# Reading the interface between a minibinder and a zinc resistance-associated protein

The target is a zinc resistance-associated protein from Dokdonella, and the sequence used here may be a single domain of it. The site is mostly helical, a surface of alanines and larger hydrophobic side chains with several arginines alongside.

Target sequence: MKFVDKKLSVGLLVGALMGVGGAGLYAHAGHMDRHGMRAHGRHSTTGSPEELAQRARELGEHVCATINATVDCPVTAISDEAANDLDAMSASFQHGQEQLHDSLTAANFDRAGFARIQAGQASAIEASAIRYMQFLADAAAALSPEQRQMFSRKGHAEQ

Starting design, a minibinder of 94 residues: SYLEELLEIAEEIRENPDDPEFVREKAKEFARVFVRAFISGEVDDLDLFELVIAYVKGEEVYPDGIELDEEEREEFLRILDEQIELVRELIAEQ

In silico complex, binder last:
């Protein structure tokens, strides 16, 4: 108990990420302004919980193929669990998106109500990102040093 | 950019690797900026996974509250240099 298990040190990274919370970014922003700019930019790399669930499955399959372990791959259960957790977030996130749309099309725009829903959606995006990064850390920790080397780019591996 | 912030933090750790409290606080700062790099879309998933691998290797060598012997210290520095080089490569690819 005096020392953190090296493999469990990943929990420290996840805890630090959760403690940072992007809520301040979106709540501070009221942000204004700019739903269009950031939304468009983020859809290809940072997205809904549903998109991240699919990316977790795809990356998990890619990792298992790369290490030649399509049977008994140490990452399979890790990626399945992450994808399931992210899928579980999807319904709530979609409901919040519907609420934002309804707020914008209402005859009486409640700015405080909109800001509250938007802050909740920003927190959901951040929670999804944190869950996906936890998946990446858990997957990395499950690989042997030799298997990890298979993901090094040639610029480093050629020694 | 967030990648440039990550590089700066990693270089600060490299310059003061023997102060556990400084390294811990900078590692927290690194993790915070790392989330921003992910959300902003500055890296794709495979490049992100490679960064995470390097981070996990560093965390495995330098857990909280443990003093490193000389051999462990050398390994930590080598992993940190890998992280720095990787971030530099990602910046150059932008």

Every structure and binding outcome here is computed, not measured. The binder meets the site mainly through helices 2 and 3. Each variant is made from the best design so far and compared with it, and all edits are to the binder.

## 1. p.Leu46Ala

With p.Leu46Ala, in helix 3, predicted binding is far weaker. Leu46 rests against target His62 in the starting design, and an alanine methyl probably cannot reach as far. The variant has no reliable pose, so that explanation rests on the old contact alone. Leucine stays.

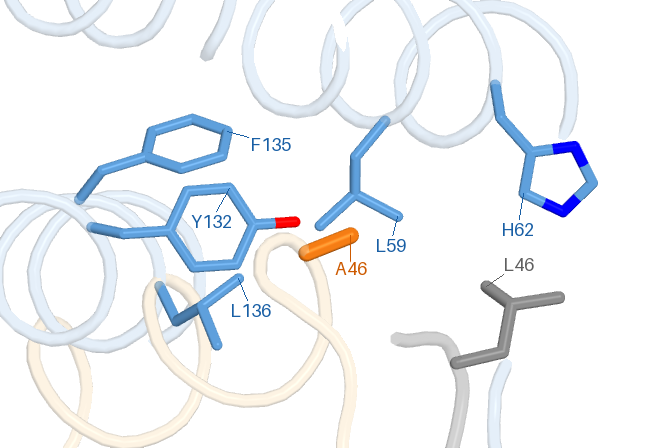
The p.Leu46Ala variant laid onto the earlier pose near target Leu59, His62 and Tyr132, with the old side chain gray, the new one orange and target residues blue. Dashes in these pictures mark polar contacts in a single prediction; only those that persist from model to model count as bonds in the text.

## 2. p.Leu48Val/p.Glu85Leu

The pair p.Leu48Val/p.Glu85Leu is predicted to bind far worse and is dropped. Leu48, in helix 3, lies against target Leu136, while Glu85, in helix 4, has no consistent partner on the target. Valine is shorter than leucine and less comfortable in a helix, which makes position 48 the natural suspect. The variant cannot be placed with confidence, however, and either edit could contribute.

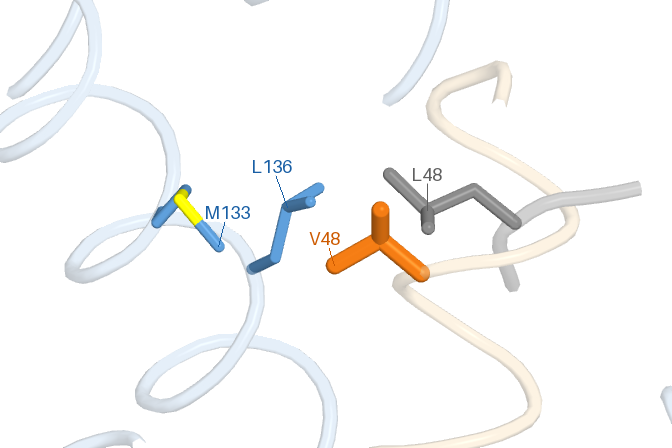
The p.Leu48Val edit beside target Met133 and Leu136.

## 3. p.Arg36Asn/p.Asp45Tyr/p.Asp64Trp

Combining p.Arg36Asn/p.Asp45Tyr/p.Asp64Trp makes predicted binding much weaker. Asp45, in helix 3, forms a salt bridge with target Arg55 and both hydrogen-bonds to and lies against target Tyr132. Arg36, in helix 2, only grazes target Val20 and Glu126, and the loop residue Asp64 makes no lasting contact.

Replacing a compact carboxylate with a large neutral ring removes the charge that pairs with Arg55, a plausible cause of the loss. With simultaneous edits and no trustworthy new pose, the blame remains unassigned. None is kept.

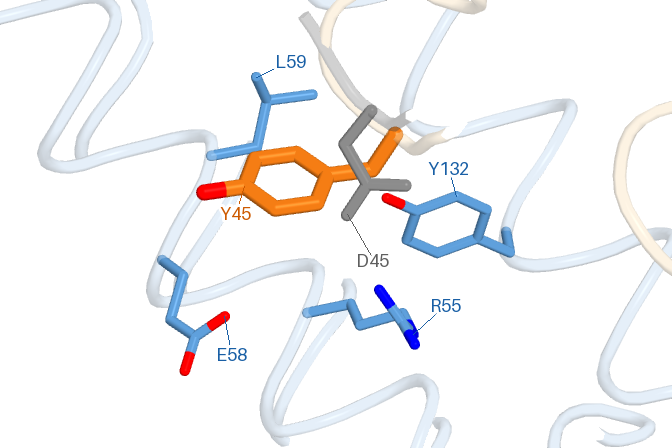
The p.Asp45Tyr edit with target Arg55, Glu58, Leu59 and Tyr132.

## 4. p.Val35Ile/p.Phe38Met/p.Glu60Gln

Predicted binding is about the same with p.Val35Ile/p.Phe38Met/p.Glu60Gln. In helix 2, Ile35 meets target Leu17 just as valine does. Met38 keeps the phenylalanine's contacts with target Ala129, Tyr132 and Met133, loses Leu52, and adds a backbone hydrogen bond to Arg55. In helix 3, Gln60 gives up the salt bridge to target Arg148 and only brushes Asp5.

As the pose shifts, binder Phe49 gains target Leu59 and binder Leu48 loses target Leu136. The hydrophobic replacements appear tolerable, although gains and losses may be cancelling. The starting design remains the best so far.

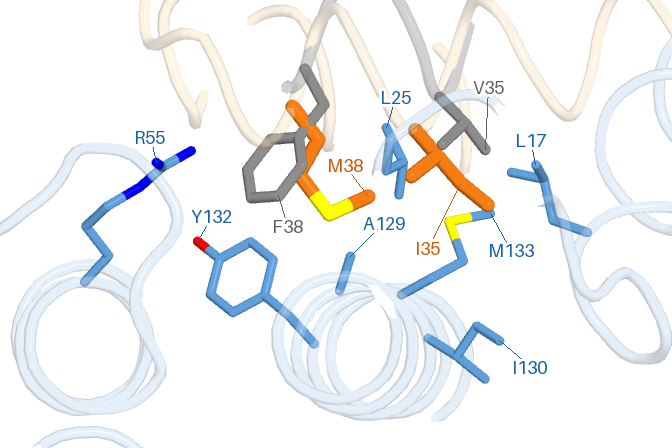
The p.Phe38Met and p.Val35Ile edits among target Leu17, Arg55, Ala129, Tyr132 and Met133.

## 5. p.Ile53Val

On its own, p.Ile53Val is predicted to bind worse. Ile53 extends from helix 3 to target Ala140, Arg148 and Phe151. Valine keeps the branched shape but is one carbon smaller, so it probably fills that space less well, though there is no dependable pose to confirm it. Isoleucine is retained.

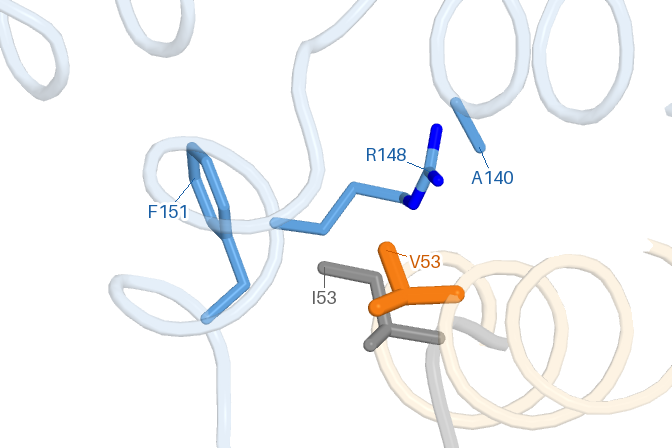
The p.Ile53Val edit facing target Ala140, Arg148 and Phe151.

## 6. p.Ser40Ala/p.Lys57Glu

Predicted binding is stronger with p.Ser40Ala/p.Lys57Glu. In helix 3, Lys57 hardly reaches target Arg148, whereas Glu57 settles against it. Reversing a positive charge beside an arginine should ease repulsion, even though no salt bridge is modelled from this position.

In helix 2, Ser40 has no regular contact, and Ala40, a better helix former, lightly touches target Ser44 and Thr45. The pose also moves, bringing binder Tyr55 onto target Gly15. Either edit may account for the gain, and both are carried forward.

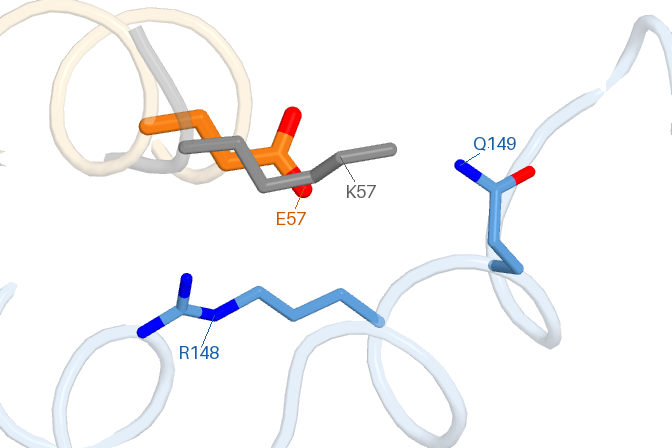
The p.Lys57Glu edit next to target Arg148 and Gln149.

## 7. p.Arg24Gln/p.Glu50Asp

The variant p.Arg24Gln/p.Glu50Asp is predicted to bind far worse. Glu50, in helix 3, lies along target Ser152 and Arg153 and hydrogen-bonds to the Arg153 backbone. The variant adopts a different pose, in which Asp50 merely skims target Phe151 and Gln24, in helix 2, loses the arginine's faint contact with target Asp5.

Aspartate preserves the charge but is a methylene shorter, so lost reach is a reasonable inference, although the edit is not tested alone. Both edits are discarded.

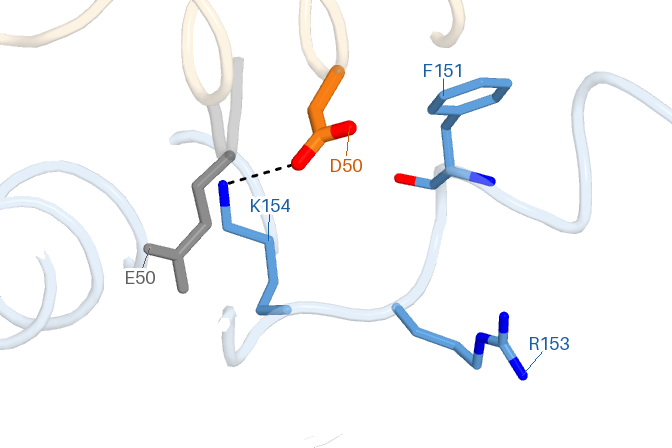
The p.Glu50Asp edit near target Phe151, Arg153 and Lys154, with the old binder laid onto the new pose.

## 8. p.Val52Ile

The edit p.Val52Ile leaves predicted binding essentially unchanged. Either side chain at this helix 3 position sits against target Leu136 and Ala137, and a shift in pose adds a contact between binder Phe38 and target Thr46. There seems to be room for the extra carbon but little reward for it, so valine stays.

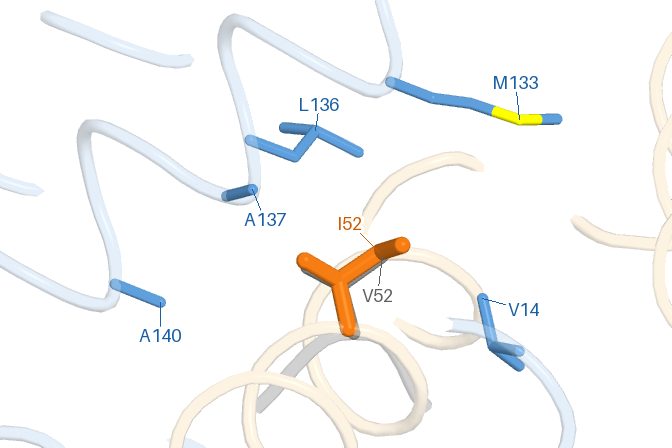
The p.Val52Ile edit with target Met133, Leu136, Ala137 and Ala140.

## 9. p.Phe34Leu/p.Phe76Trp/p.Leu86Asp

Together, p.Phe34Leu/p.Phe76Trp/p.Leu86Asp give a design predicted to bind better. In helix 2, Leu34 fits against target Met133, which the phenylalanine scarcely touches. In helix 4, Trp76 loses a marginal contact with target Val10, and Asp86 only grazes target Arg153, where leucine makes fuller contact. In the adjusted pose, binder Glu50 gains a salt bridge to Arg153 and binder Tyr55 leaves target Gly15.

Leucine may suit the methionine better than a rigid ring does, and added negative charge may favor the arginine. The contributions cannot be separated, and all three edits enter the best design so far.

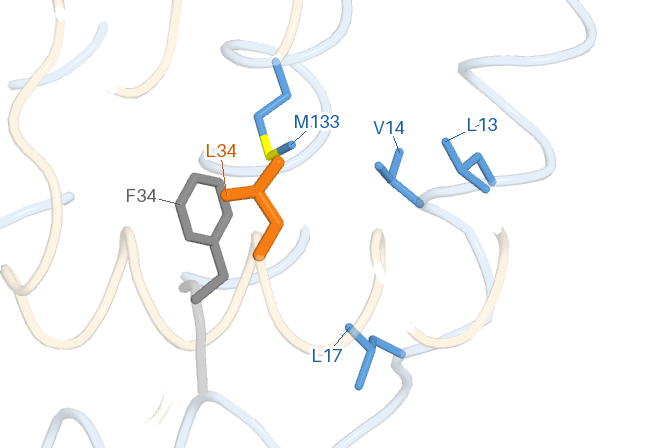
The p.Phe34Leu edit among target Leu13, Val14, Leu17 and Met133.

## 10. p.Phe49Leu/p.Glu50Phe

Predicted binding weakens with p.Phe49Leu/p.Glu50Phe, at adjacent positions in helix 3. Phe49 spans target Val63, Leu136, Ala139, Ala140 and Phe151, of which leucine keeps only Leu136 and Phe151. Phe50 lies against target Phe151, Ser152, Arg153 and His156, but cannot make the glutamate's hydrogen bond or salt bridge with Arg153.

The new ring apparently fails to make up for an emptier hydrophobic pocket, the missing polar bonds, or both. Neither edit is kept.

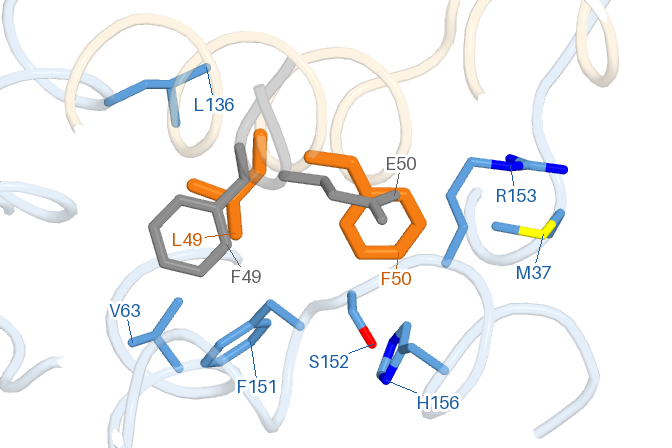
The p.Glu50Phe and p.Phe49Leu edits with target Val63, Leu136, Phe151, Ser152, Arg153 and His156.

## 11. p.Ala31Arg/p.Glu60Asn

With p.Ala31Arg/p.Glu60Asn, predicted binding holds level. In helix 2, Ala31 just brushes target Leu17, while the longer arginine reaches target Phe3 in a shifted pose. Asn60 loses the salt bridge to target Arg148 and finds no stable substitute. As in variant 4, that bridge looks dispensable, though the accompanying edit could be compensating. The best design so far is unchanged.

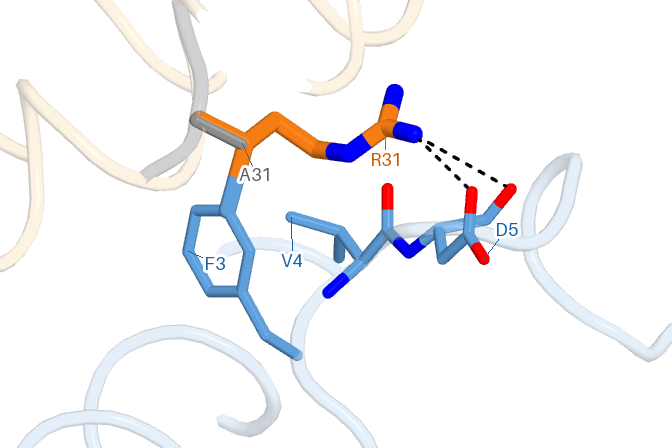
The p.Ala31Arg edit near target Phe3, Val4 and Asp5, with the old binder laid onto the new pose.

## 12. p.Ala54Leu

The design carrying p.Ala54Leu is predicted to bind better. Neither alanine nor leucine at this helix 3 position makes a persistent contact with the target, so direct contacts do not explain the gain.

The pose does shift: binder Lys28 meets target Ala16, binder Val52 adds target Met133, and binder Ile39 loses target Glu126. Leucine might alter packing within the binder and hence how its helices are presented, but that is conjecture. The edit is carried forward.

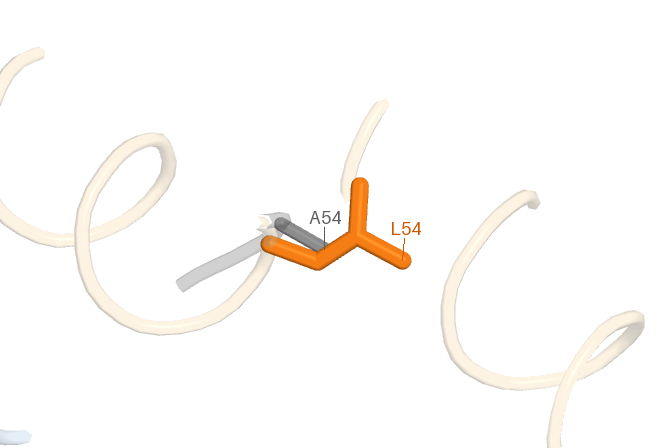
The p.Ala54Leu edit, with no target residue close enough to be drawn.

## 13. p.Leu46Ile/p.Ile66Gly

Predicted binding is much the same after p.Leu46Ile/p.Ile66Gly. By this stage Leu46 only skims target Leu59 and His62, and Ile46 makes firmer contact with His62. Loop position 66 has no regular target partner before or after, while the shifted pose brings binder Asp86 against target Arg153.

Set beside variant 1, this suggests that position 46 accepts either large aliphatic side chain more readily than alanine, although the surrounding designs differ. Neither edit is adopted.

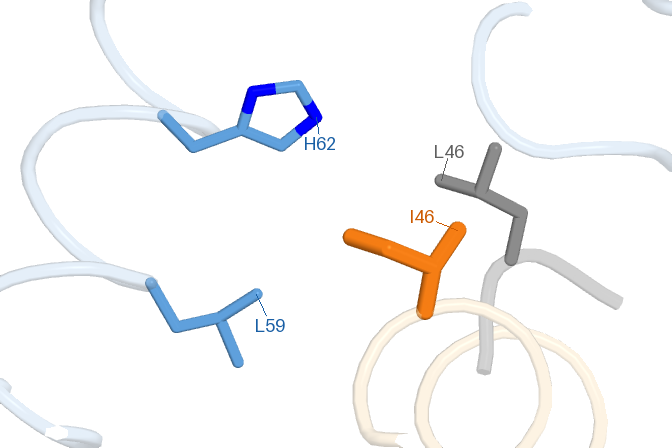
The p.Leu46Ile edit beside target Leu59 and His62.

## 14. p.Glu59Pro/p.Glu60Phe

The pair p.Glu59Pro/p.Glu60Phe makes no appreciable difference to predicted binding. Position 59 loses its backbone hydrogen bond to target Ser9, and position 60 trades the salt bridge with target Arg148 for a glancing contact with Leu12. Binder Ile53 and Val56 also slip off target Ala140 as the pose moves.

These losses would suggest a penalty, so the contacts do not account for the outcome. Both edits lie at the end of helix 3, where even proline may disturb little. The glutamates stay.

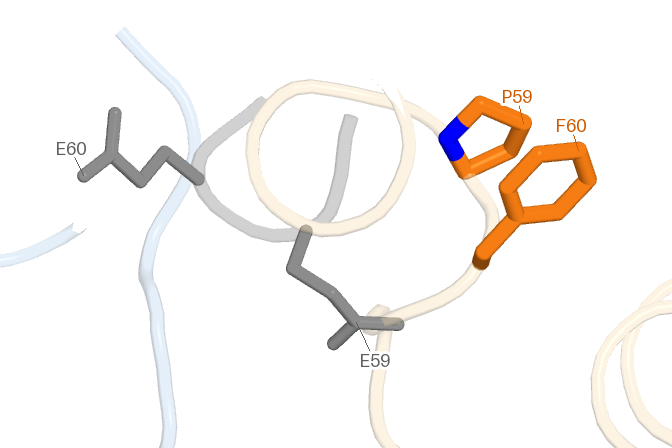
The p.Glu59Pro and p.Glu60Phe edits, with the old binder laid onto the new pose and no target residue near enough to be drawn.

## 15. p.Phe49Tyr/p.Val56Phe/p.Gly58Leu

Predicted binding is far weaker with p.Phe49Tyr/p.Val56Phe/p.Gly58Leu, all in helix 3. Tyr49 keeps most of the phenylalanine's partners, exchanges target Leu143 for Leu59, and hydrogen-bonds to the backbone of Ala139 and Ala140. Val56 covers target Ala137, Ala140 and Ala141, whereas Phe56 keeps only Ala141 of these and reaches Val4 and Ser9. Position 58 makes no lasting contact in either form. In the shifted pose, binder Val52 loses target Ala137 and binder Asp86 gains target Arg153.

New hydrogen bonds need not mean a better interface. Burying a hydroxyl in a hydrophobic pocket can be costly, and a bulky ring may prevent close approach to the target's alanines. Neither explanation is isolated here, and all three edits are dropped.

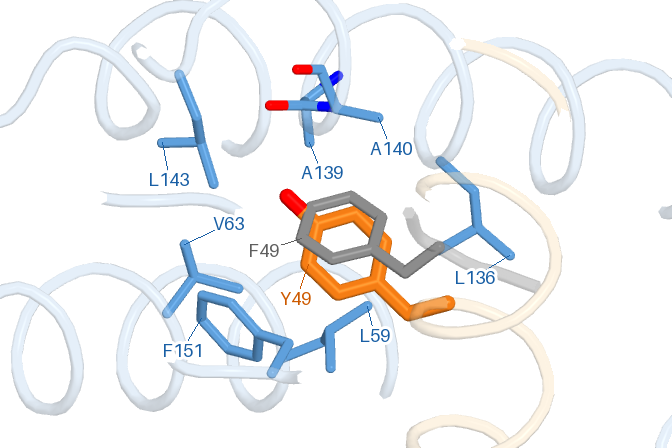
The p.Phe49Tyr edit surrounded by target Leu59, Val63, Leu136, Ala139, Ala140, Leu143 and Phe151.

## 16. p.Arg32Lys

With p.Arg32Lys, the design is predicted to bind about equally well. Arg32, in helix 2, hydrogen-bonds to the backbone of target Ala16 and lies across Leu17 and Val20. Lysine keeps only Val20, while binder Asp86 moves against target Arg153 as the pose adjusts. The arginine's additional contacts seem either modest in value or offset elsewhere. The edit is not kept.

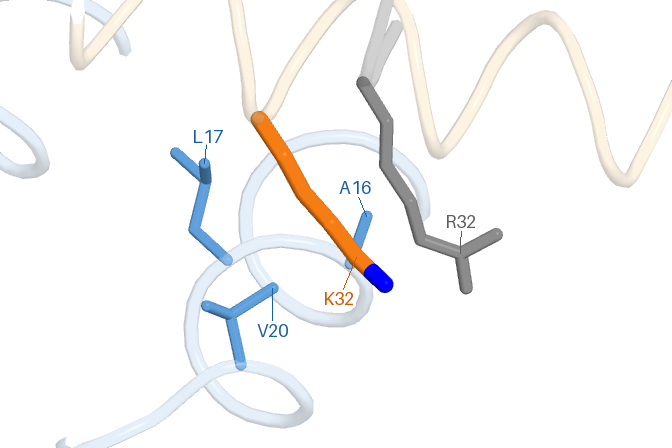
The p.Arg32Lys edit with target Ala16, Leu17 and Val20.

## The best design and what the target wants

Variant 12 is the best overall and is predicted to bind far better than the starting design, with a confidently modelled interface. It carries p.Phe34Leu/p.Ser40Ala/p.Ala54Leu/p.Lys57Glu/p.Phe76Trp/p.Leu86Asp.

Final sequence: SYLEELLEIAEEIRENPDDPEFVREKAKEFARVLVRAFIAGEVDDLDLFELVILYVEGEEVYPDGIELDEEEREEWLRILDEQIEDVRELIAEQ

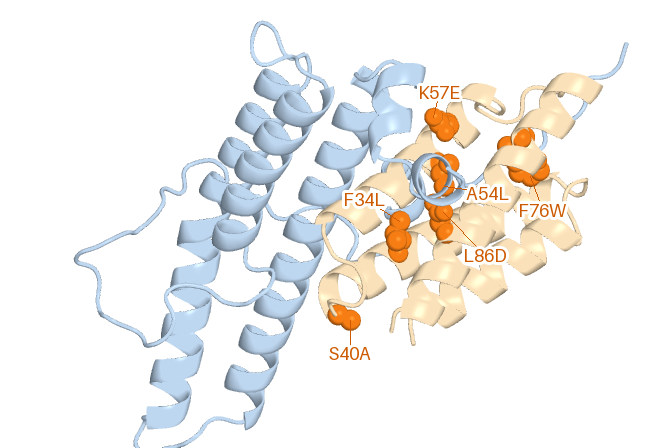
The whole final complex, with the target pale blue, the binder pale orange and side chains that differ from the start as orange spheres.

The predictions favor a closely fitted hydrophobic face on binder helix 3. Phe49 fills the pocket around target Val63, Leu136 and Phe151, supported by binder Leu48 and Ile53, while compact Val52 and Val56 meet the target's alanine-rich helix. Position 52 also accepts isoleucine, and position 46 does well with leucine or isoleucine. On helix 2, hydrophobic side chains at 34, 35, 38 and 39 cover target Leu17 and the stretch from Ile125 to Met133. Leucine is preferred to alanine at binder position 54, despite having no steady partner on the target.

Around this core, the favored designs set acidic residues against the target's arginines: Asp45 by target Arg55, Glu57 by target Arg148, and Asp47, Glu50, Glu89 and Glu93 by target Arg153. Binder positions 59 and 60 appear permissive, and lysine can stand in at 32.

The predictions argue most directly against alanine at 46 and valine at 53, since each is tested alone. On the less certain evidence of combined edits, they also disfavor shortening Leu48 or Glu50, replacing Asp45 or Glu50 with an aromatic residue, making Phe49 smaller or more polar, and putting a bulky ring at 56.